# A nanobody against a zinc-finger domain protein

The target is annotated as a transcription factor zinc-finger domain-containing protein, and the chain used here may be just one domain of it.

Target sequence: MAELVEDYFADGWRERPLACPCGWEGDSRGMAMELHDAVTDYACPTCGNLLLIVSHPDLAQVRQAAAAGNAEAAGQLAIIEEALARFPPAD

Its site spans a helical face (Leu59 and Gln76 to Arg86), a patch of strands and loops (including Tyr8, Leu35, Thr40, Tyr42 and His56), and the tail from Phe87 to Asp91. The binder is a 113-residue nanobody.

Starting sequence: DVQLQASGGGSVQAGGSLRLSCVASQNVDNFFYTGWYRQVPGSQRERVALIVKKYIDYAGSVEGRFTISRDNAKNSIYLQMNNLKPEDSAVYYCRARDGNDYWGQGTQVTVSS

Backbone model:
């Protein structure tokens, strides 16, 4: 197992230097990103090797980060609450 | 000015699959919000799935059957619809927000029994 697993609101993963066996070096900002239901995959932009997996927050985690002063989480929470309230869910 | 172009709708039998696409007209780095909605004539537009950064939510009736995804390199948002049911028949709209609110023109999905 070579890939790292991080929670979205955990500190430090965005800037963490990573290296691919193919010779590429960088951080998550330079990687190929693919969004899935529960995680986002970050892969080497040169060869596609999976280097980093970031777990998506649930609503409780967004609320907790916002309450702790995370400005990104506070902005996200406002958007989520508007989206959930404005249109009924397809049920 | 961002425009959203929805496509991929069509007619399928119950149990079938479709993949909807929504292409943004500009290379907009990251919308803070993207989502899919649907509407049957005479009814209120309903939320199907949404992404806010990495937070994802599904309406209960589609959870486990539909998957929202996003490909930033292609400026595209997708809705993979599996195990389709007649009650999924509707016009599907994509939505994106970056401070402004953008809607696609809609794509028709028709599921026959």
């Amino acid at each position: 197992m070579a890939e790292l697993v991080e929670d979205y609101f955990a500190d430090g993963w965005r800037e963490r230097p990573l290296a691919c066996p193919c010779g590429w070096e960088g951080d998550s900002r330079g990687m190929a990103m693919e969004l899935h239901d529960a995680v986002t995959d970050y892969a080497c932009p040169t060869c596609g090797n999976l280097l980093l997996i970031v777990s998506h927050p649930d609503l409780a985690q967004v609320r907790q980060a916002a309450a702790a002063g995370n400005a990104e989480a506070a902005g996200q929470l406002a958007i989520i609450e508007e989206a959930l309230a404005r249109f009924p869910p397809a049920d | 000015d961002v425009q959203l172009q929805a496509s991929g709708g069509g007619s399928v039998q119950a149990g079938g699959s479709l993949r909807l696409s929504c292409v943004a007209s500009q290379n907009v780095d990251n919308f803070f919000y993207t989502g899919w909605y649907r509407q049957v004539p005479g009814s209120q537009r309903e939320r199907v799935a949404l992404i806010v950064k990495k937070y994802i939510d599904y309406a209960g009736s589609v959870e486990g059957r539909f998957t929202i995804s996003r490909d930033n390199a292609k400026n595209s948002i997708y809705l993979q619809m599996n195990n389709l049911k007649p009650e999924d028949s509707a016009v599907y709209y994509c939505r994106a927000r970056d401070g402004n609110d953008y809607w696609g023109q809609g794509t028709q999905v028709t599921v026959s029994s």

Numbering runs sequentially along each chain, with no antibody scheme. All structures and binding outcomes here are computed, not measured. Each design is built on and compared with the template, meaning the best sequence so far.

## CDR2 against the helices

D57N removes the charge from the binder's Asp57, a CDR2 residue that only grazes the target's Leu84. The variant is predicted to bind far less tightly than the template. It has no reliable pose, and so marginal a contact does not explain the drop.

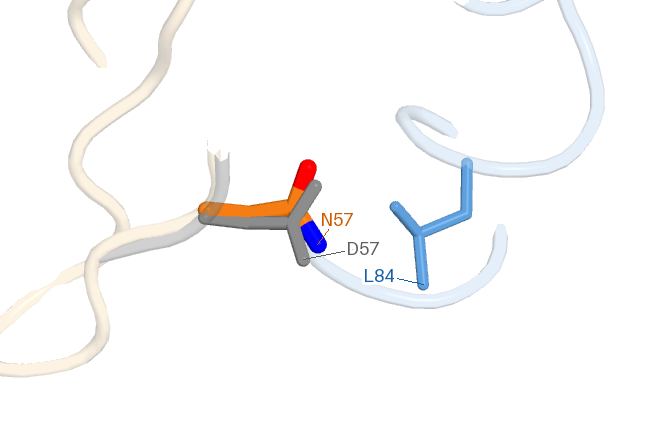
D57N near the target's Leu84, laid onto the template's pose, with the old side chain gray, the new one orange and target residues blue. In every panel, a dashed line is a polar contact in that particular model; the text goes by what most predictions agree on, which may be fewer bonds.

Y55R puts a flexible cation in place of the binder's Tyr55, which rests against the target's Asp58, Leu59 and Ile80. All told, predicted binding is much weaker, and no placement is trustworthy. Arginine could in principle pair with Asp58, but probably covers the two aliphatic side chains less well than a ring.

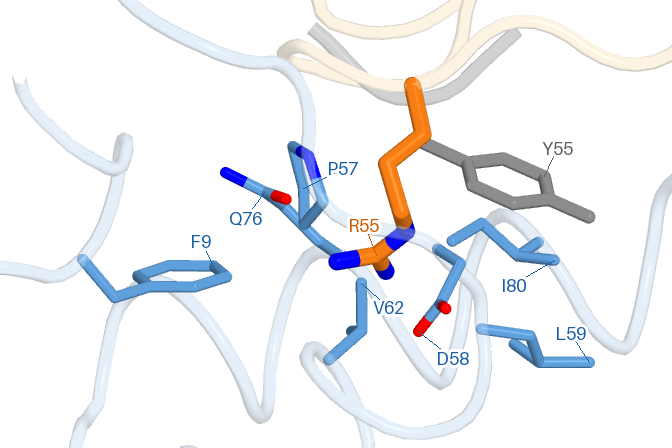
Y55R laid onto the template's pose, near the target's Asp58, Leu59 and Ile80.

Y55Q gives the same position a neutral amide. Placed in the template, it shifts predicted binding sharply for the worse and leaves the pose uncertain. Since glutamine is uncharged, arginine's charge is unlikely to be the whole problem.

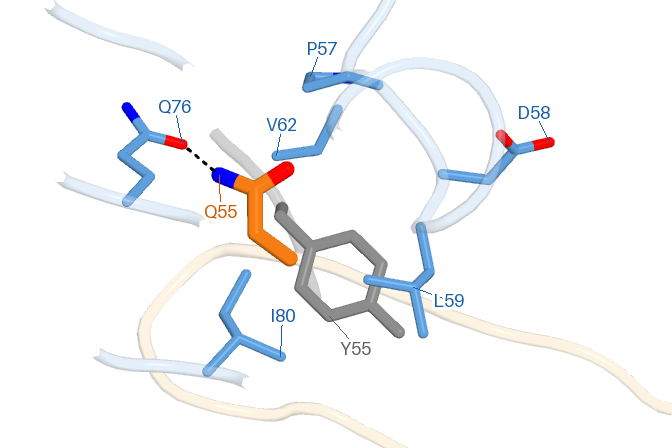
Y55Q with the target's Asp58, Leu59 and Ile80.

Y55G removes that side chain altogether. Relative to the template, it makes the nanobody a far poorer predicted binder, with no settled pose. Glycine offers nothing to Leu59 or Ile80 and may loosen the loop as well.

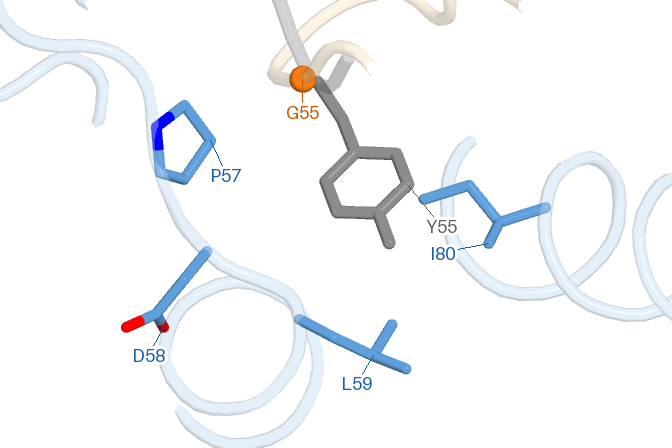
Y55G laid onto the template's pose, beside the target's Pro57, Asp58, Leu59 and Ile80.

V52T swaps a methyl for a hydroxyl on the binder's Val52, which sits against the target's Gln76, Ile79 and Ile80. This design is expected to bind much less tightly, and it cannot be placed with confidence. Threonine has nearly valine's shape, so the likely cost is a polar group pressed against isoleucines.

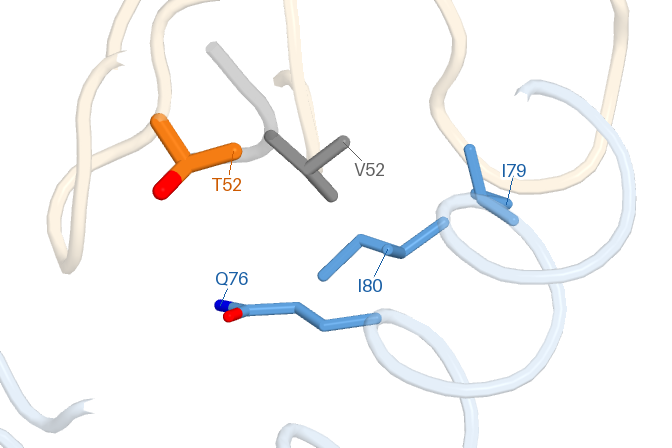
V52T facing the target's Gln76, Ile79 and Ile80.

V52I/A59F enlarges both Val52 and the binder's Ala59, a CDR2 residue touching Pro89 and Ala90 in the target's tail. Overall, the pair binds far more weakly in the prediction and yields no dependable structure. Both changes are hydrophobic, which suggests crowding, though either could be responsible.

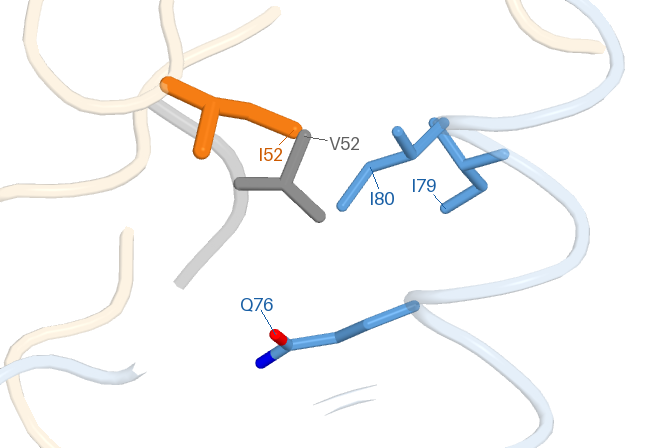
V52I with the target's Gln76, Ile79 and Ile80.

## CDR1 and CDR2 around the helical face

Y33N/Y55S replaces two binder rings with small polar groups: Tyr33 in CDR1, which lies on the target's Ile79 and Ala83, and Tyr55 over Leu59 and Ile80. In the template, these mutations move predicted binding steeply downward. No credible pose emerges, plausibly because much nonpolar contact is gone, but their shares cannot be separated.

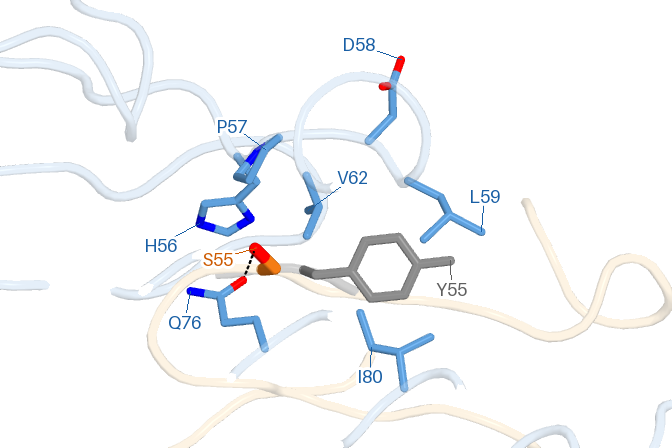
Y55S near the target's Asp58, Leu59 and Ile80.

L50E/Y55R combines the arginine at 55 with an acid at the binder's Leu50, a CDR2 residue that brushes the target's Ala83 and Leu84. Against the template, this is a much poorer predicted binder, its position unresolved. Y55R does that by itself, so the design shows only that glutamate does not rescue it.

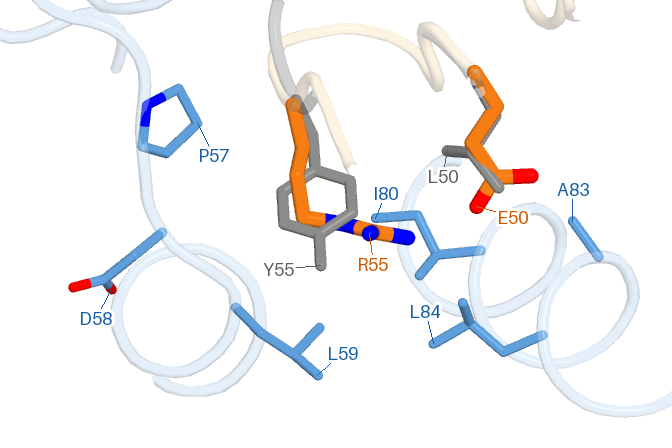
L50E/Y55R laid onto the template's pose, with the target's Leu59, Ile80, Ala83 and Leu84.

Y33G/K53R strips the ring from the target's Ile79 and Ala83 and exchanges the binder's Lys53, which touches the target's Gln76, for another cation. Predicted binding is far less tight than the template's, with no reliable geometry. Losing the ring is the more drastic change and the likelier cause, although it is not isolated.

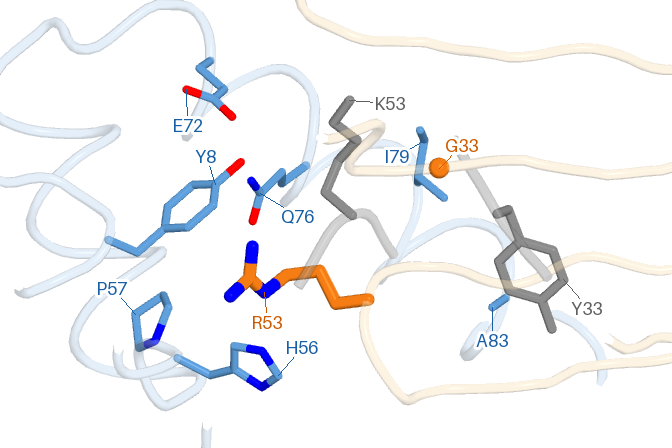
Y33G/K53R with the target's Gln76, Ile79 and Ala83.

L50Q/Y55D makes both Leu50, near the target's Ala83 and Leu84, and Tyr55, on its Asp58, Leu59 and Ile80, polar. Taken together, they weaken modelled binding greatly, and the arrangement is uncertain. Besides giving up the ring, aspartate may be repelled by Asp58.

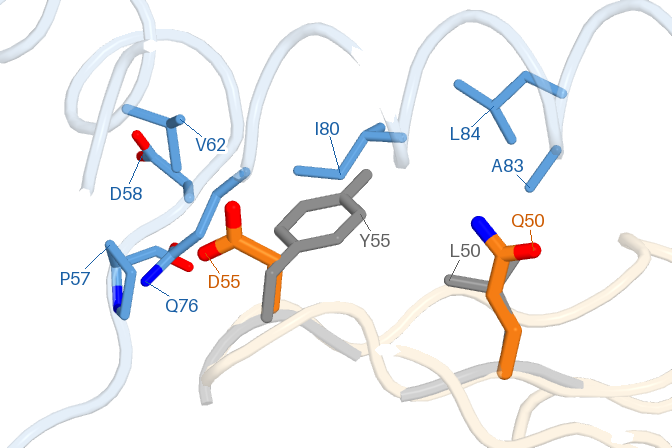
L50Q/Y55D laid onto the template's pose, near the target's Asp58, Ile80, Ala83 and Leu84.

F32L/D57N puts leucine at the binder's Phe32, a CDR1 residue on the target's Ile79, and amidates Asp57 at the edge of the target's Leu84. The pair shifts predicted binding strongly for the better and becomes the template. Leu32 keeps the Ile79 contact, and Asn57 now rests on Leu84. The binder's Tyr33 gains a hydrogen bond to the target's Glu82 and its Arg95 reaches Phe87, while its Val52 leaves Gln76.

Since D57N alone fares so badly, Leu32 makes the difference when asparagine is present, perhaps by letting CDR1 settle differently on the helix. F32L is not tried alone, so whether Asn57 helps is unknown.

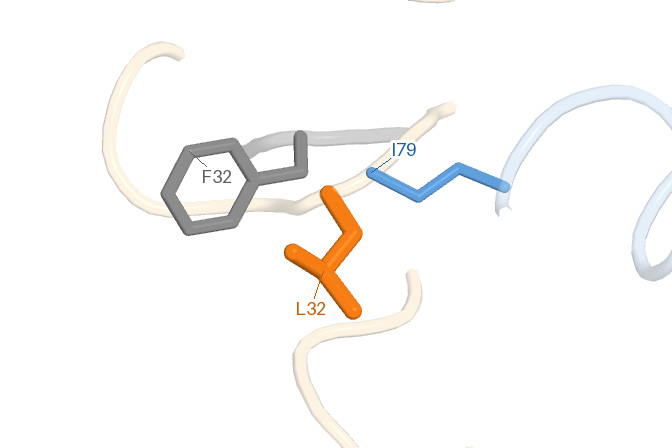
F32L beside the target's Ile79, with the old binder laid onto the new pose.

## CDR2 at the strands

K54S shortens the binder's Lys54, which in the current template touches the target's Tyr8 and His56 and makes a backbone hydrogen bond with His56. Relative to the template, the variant is a better predicted binder, and K54S is carried forward. Serine preserves those contacts. The binder's Ile56 gains contact with the target's Leu35, and its framework Asn72 forms a backbone-to-backbone hydrogen bond with the target's Met33. Shedding the long, charged side chain may let the binder sit closer to this strand.

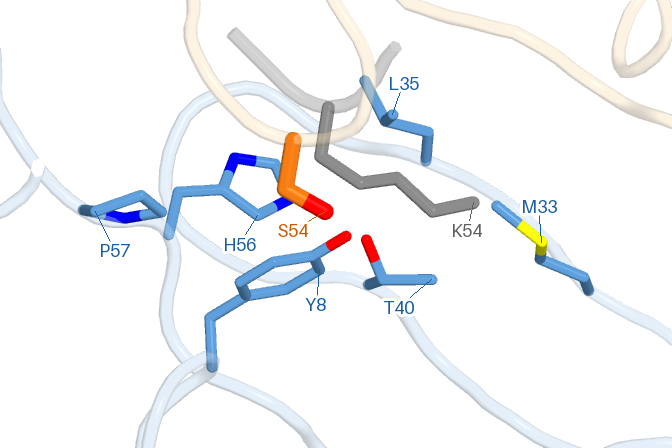
K54S among the target's Tyr8, Met33, Leu35, Thr40 and His56.

S54G/D101M removes that serine's side chain, beside Tyr8 and His56, and replaces the binder's Asp101 in CDR3, which forms a salt bridge with the target's Arg86. The variant is predicted to bind far less tightly, with no convincing pose. Methionine cannot keep the salt bridge and glycine may make CDR2 too flexible, and either could account for the drop.

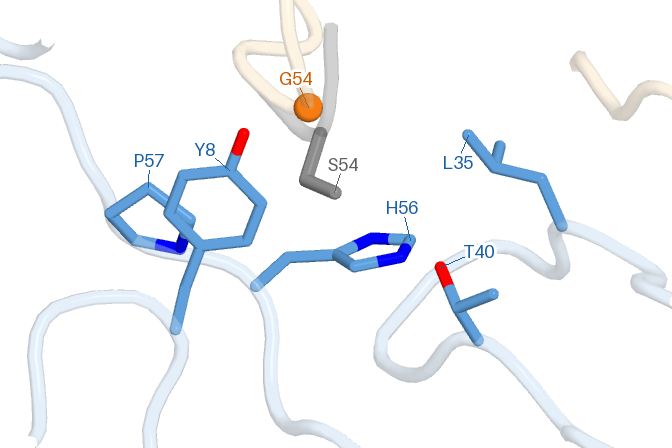
S54G laid onto the template's pose, near the target's Tyr8, Leu35 and His56.

L50Y/Y55W adds aromatic bulk at the binder's Leu50, now against the target's Ala83, and at Tyr55, on its Asp58, Leu59 and Ile80. On balance, computed binding is much weaker, and the binder finds no definite position. The larger side chains may not fit, but the pairing leaves open whether tryptophan alone would be tolerated.

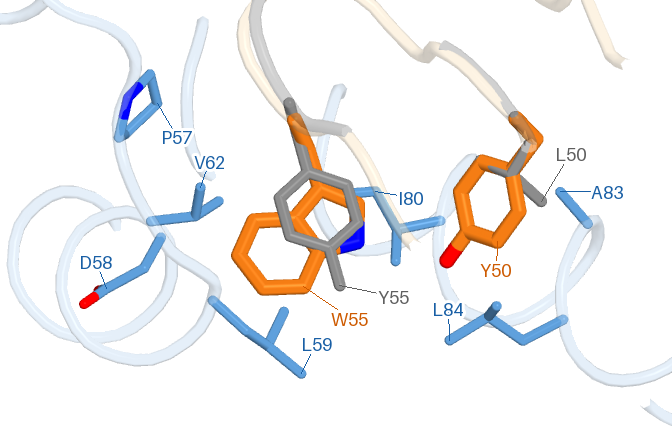
L50Y/Y55W laid onto the template's pose, with the target's Leu59, Ile80, Ala83 and Leu84.

I51V/S54Q trims the binder's Ile51, which contacts the target's Leu35, and lengthens Ser54 next to Tyr8 and His56. Placed in the template, the pair shifts predicted binding favorably, and both mutations are kept. Val51 only skims Leu35. Gln54 gives up the backbone bond with His56 but still touches that residue and Tyr8, and it hydrogen-bonds to the target's Thr40 and Tyr42.

An amide able to reach those hydroxyls is a plausible source of the gain, though neither mutation is tested alone. The gain comes despite the binder's Arg97 losing its salt bridge to Glu82 and its Tyr58 no longer packing against Asp37.

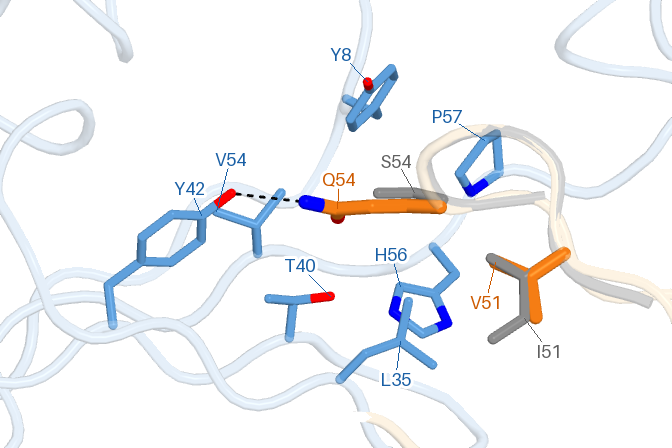
I51V/S54Q with the target's Tyr8, Leu35, Thr40, Tyr42 and His56.

## CDR1 on the helix, with CDR2 partners

Y33D/V52N alters the binder's Tyr33, which covers the target's Ile79 and Ala83 and bonds to Glu82, and its Val52, on Ile79 and Ile80. Compared with the template, this is a far poorer predicted binder, lacking a believable pose. Both mutations bring polar groups to a hydrophobic surface, and aspartate may also repel Glu82.

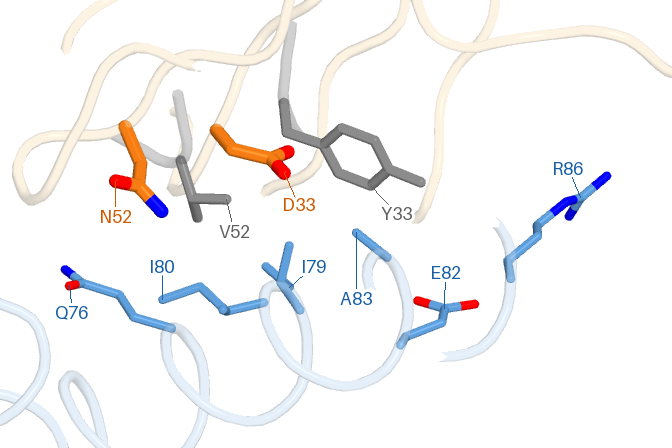
Y33D/V52N against the target's Ile79, Ile80, Glu82 and Ala83.

Y33M/Q54Y takes the ring off Ile79 and Ala83 and adds one in place of Gln54, the binder's partner for Thr40 and Tyr42. The design is expected to bind less tightly than the template. Met33 hardly reaches the helix and makes no bond to Glu82, and the binder's Arg95 loses Phe87. Tyr54 spreads across the target's Tyr8, Met33, Leu35, Thr40, Tyr42, Val54 and His56, hydrogen-bonding to Tyr42 and, through backbone, to His56. The loss on the helix may outweigh this broader contact, but Tyr54 could carry a cost of its own.

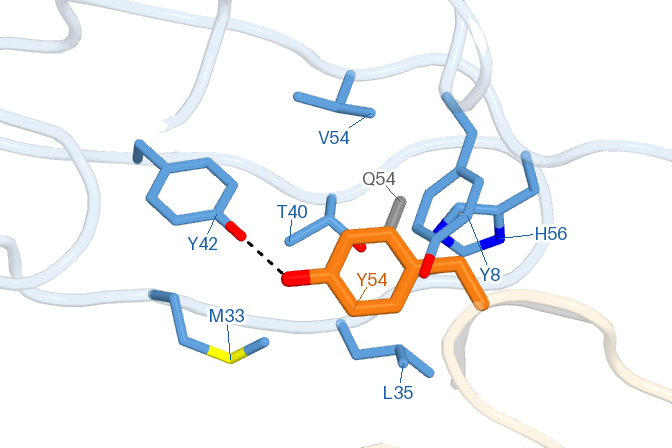
Q54Y among the target's Tyr8, Met33, Leu35, Thr40, Tyr42, Val54 and His56.

Y33S/K53R shrinks Tyr33, on the target's Ile79, Glu82 and Ala83, and puts arginine at Lys53, beside its Gln76. All told, predicted binding is weaker. Arg53 keeps the Gln76 contact, whereas Ser33 just grazes Ile79. The binder's Arg47 and Asn57 lose, respectively, a backbone hydrogen bond and packing with Leu84, and its Thr67 leaves Asp37. New contacts form with the target's His56, Pro88 and Ala90. The missing ring is again the likelier cause, though unproven.

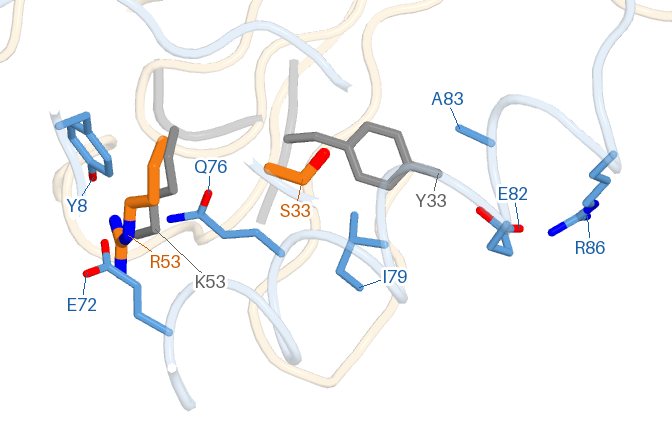
Y33S/K53R with the target's Gln76, Ile79, Glu82 and Ala83.

## The whole interface

The best design carries F32L/I51V/K54Q/D57N. It has a confidently modelled interface and is predicted to bind far better than the starting nanobody.

Final sequence: DVQLQASGGGSVQAGGSLRLSCVASQNVDNFLYTGWYRQVPGSQRERVALVVKQYINYAGSVEGRFTISRDNAKNSIYLQMNNLKPEDSAVYYCRARDGNDYWGQGTQVTVSS

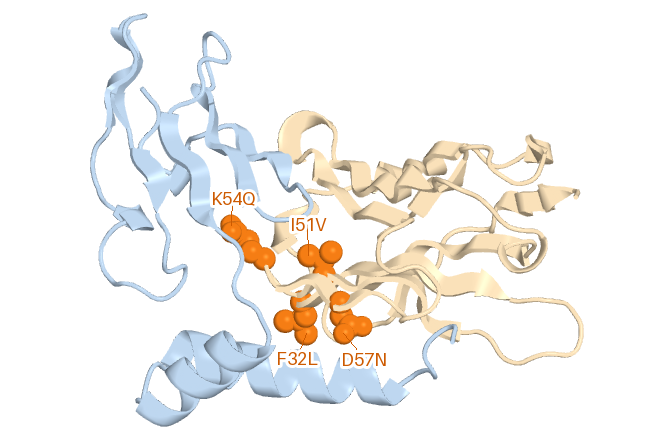
The final complex, with the target pale blue, the binder pale orange and side chains that differ from the start as orange spheres.

## What the target wants

On the helical face, the predictions favor closely fitted nonpolar contact: binder Tyr55 over the target's Leu59 and Ile80, Val52 on Ile79 and Ile80, and Tyr33 across Ile79 and Ala83 with a bond to Glu82. The evidence is firmest at 55 and 52, where single mutations are very costly. Tyr33 is only ever replaced in pairs, all unfavorable. Leucine is preferred at 32 when 57 is asparagine.

At the strands, they favor a neutral polar residue at binder position 54: serine over lysine, and then glutamine, alongside Val51, reaching the target's Thr40 and Tyr42.

The target's tail is held in the model by binder Tyr37, Arg45 and Trp103 around Phe87 and by Arg47's bonds to the backbone, none of them varied here. Binder Asp101 retains its salt bridge to Arg86.

The predictions argue against polar or tiny replacements at 33, 52 and 55, and against D57N on its own. Less certainly, they disfavor replacing Leu50 or Asp101 and adding bulk at 52 and 59.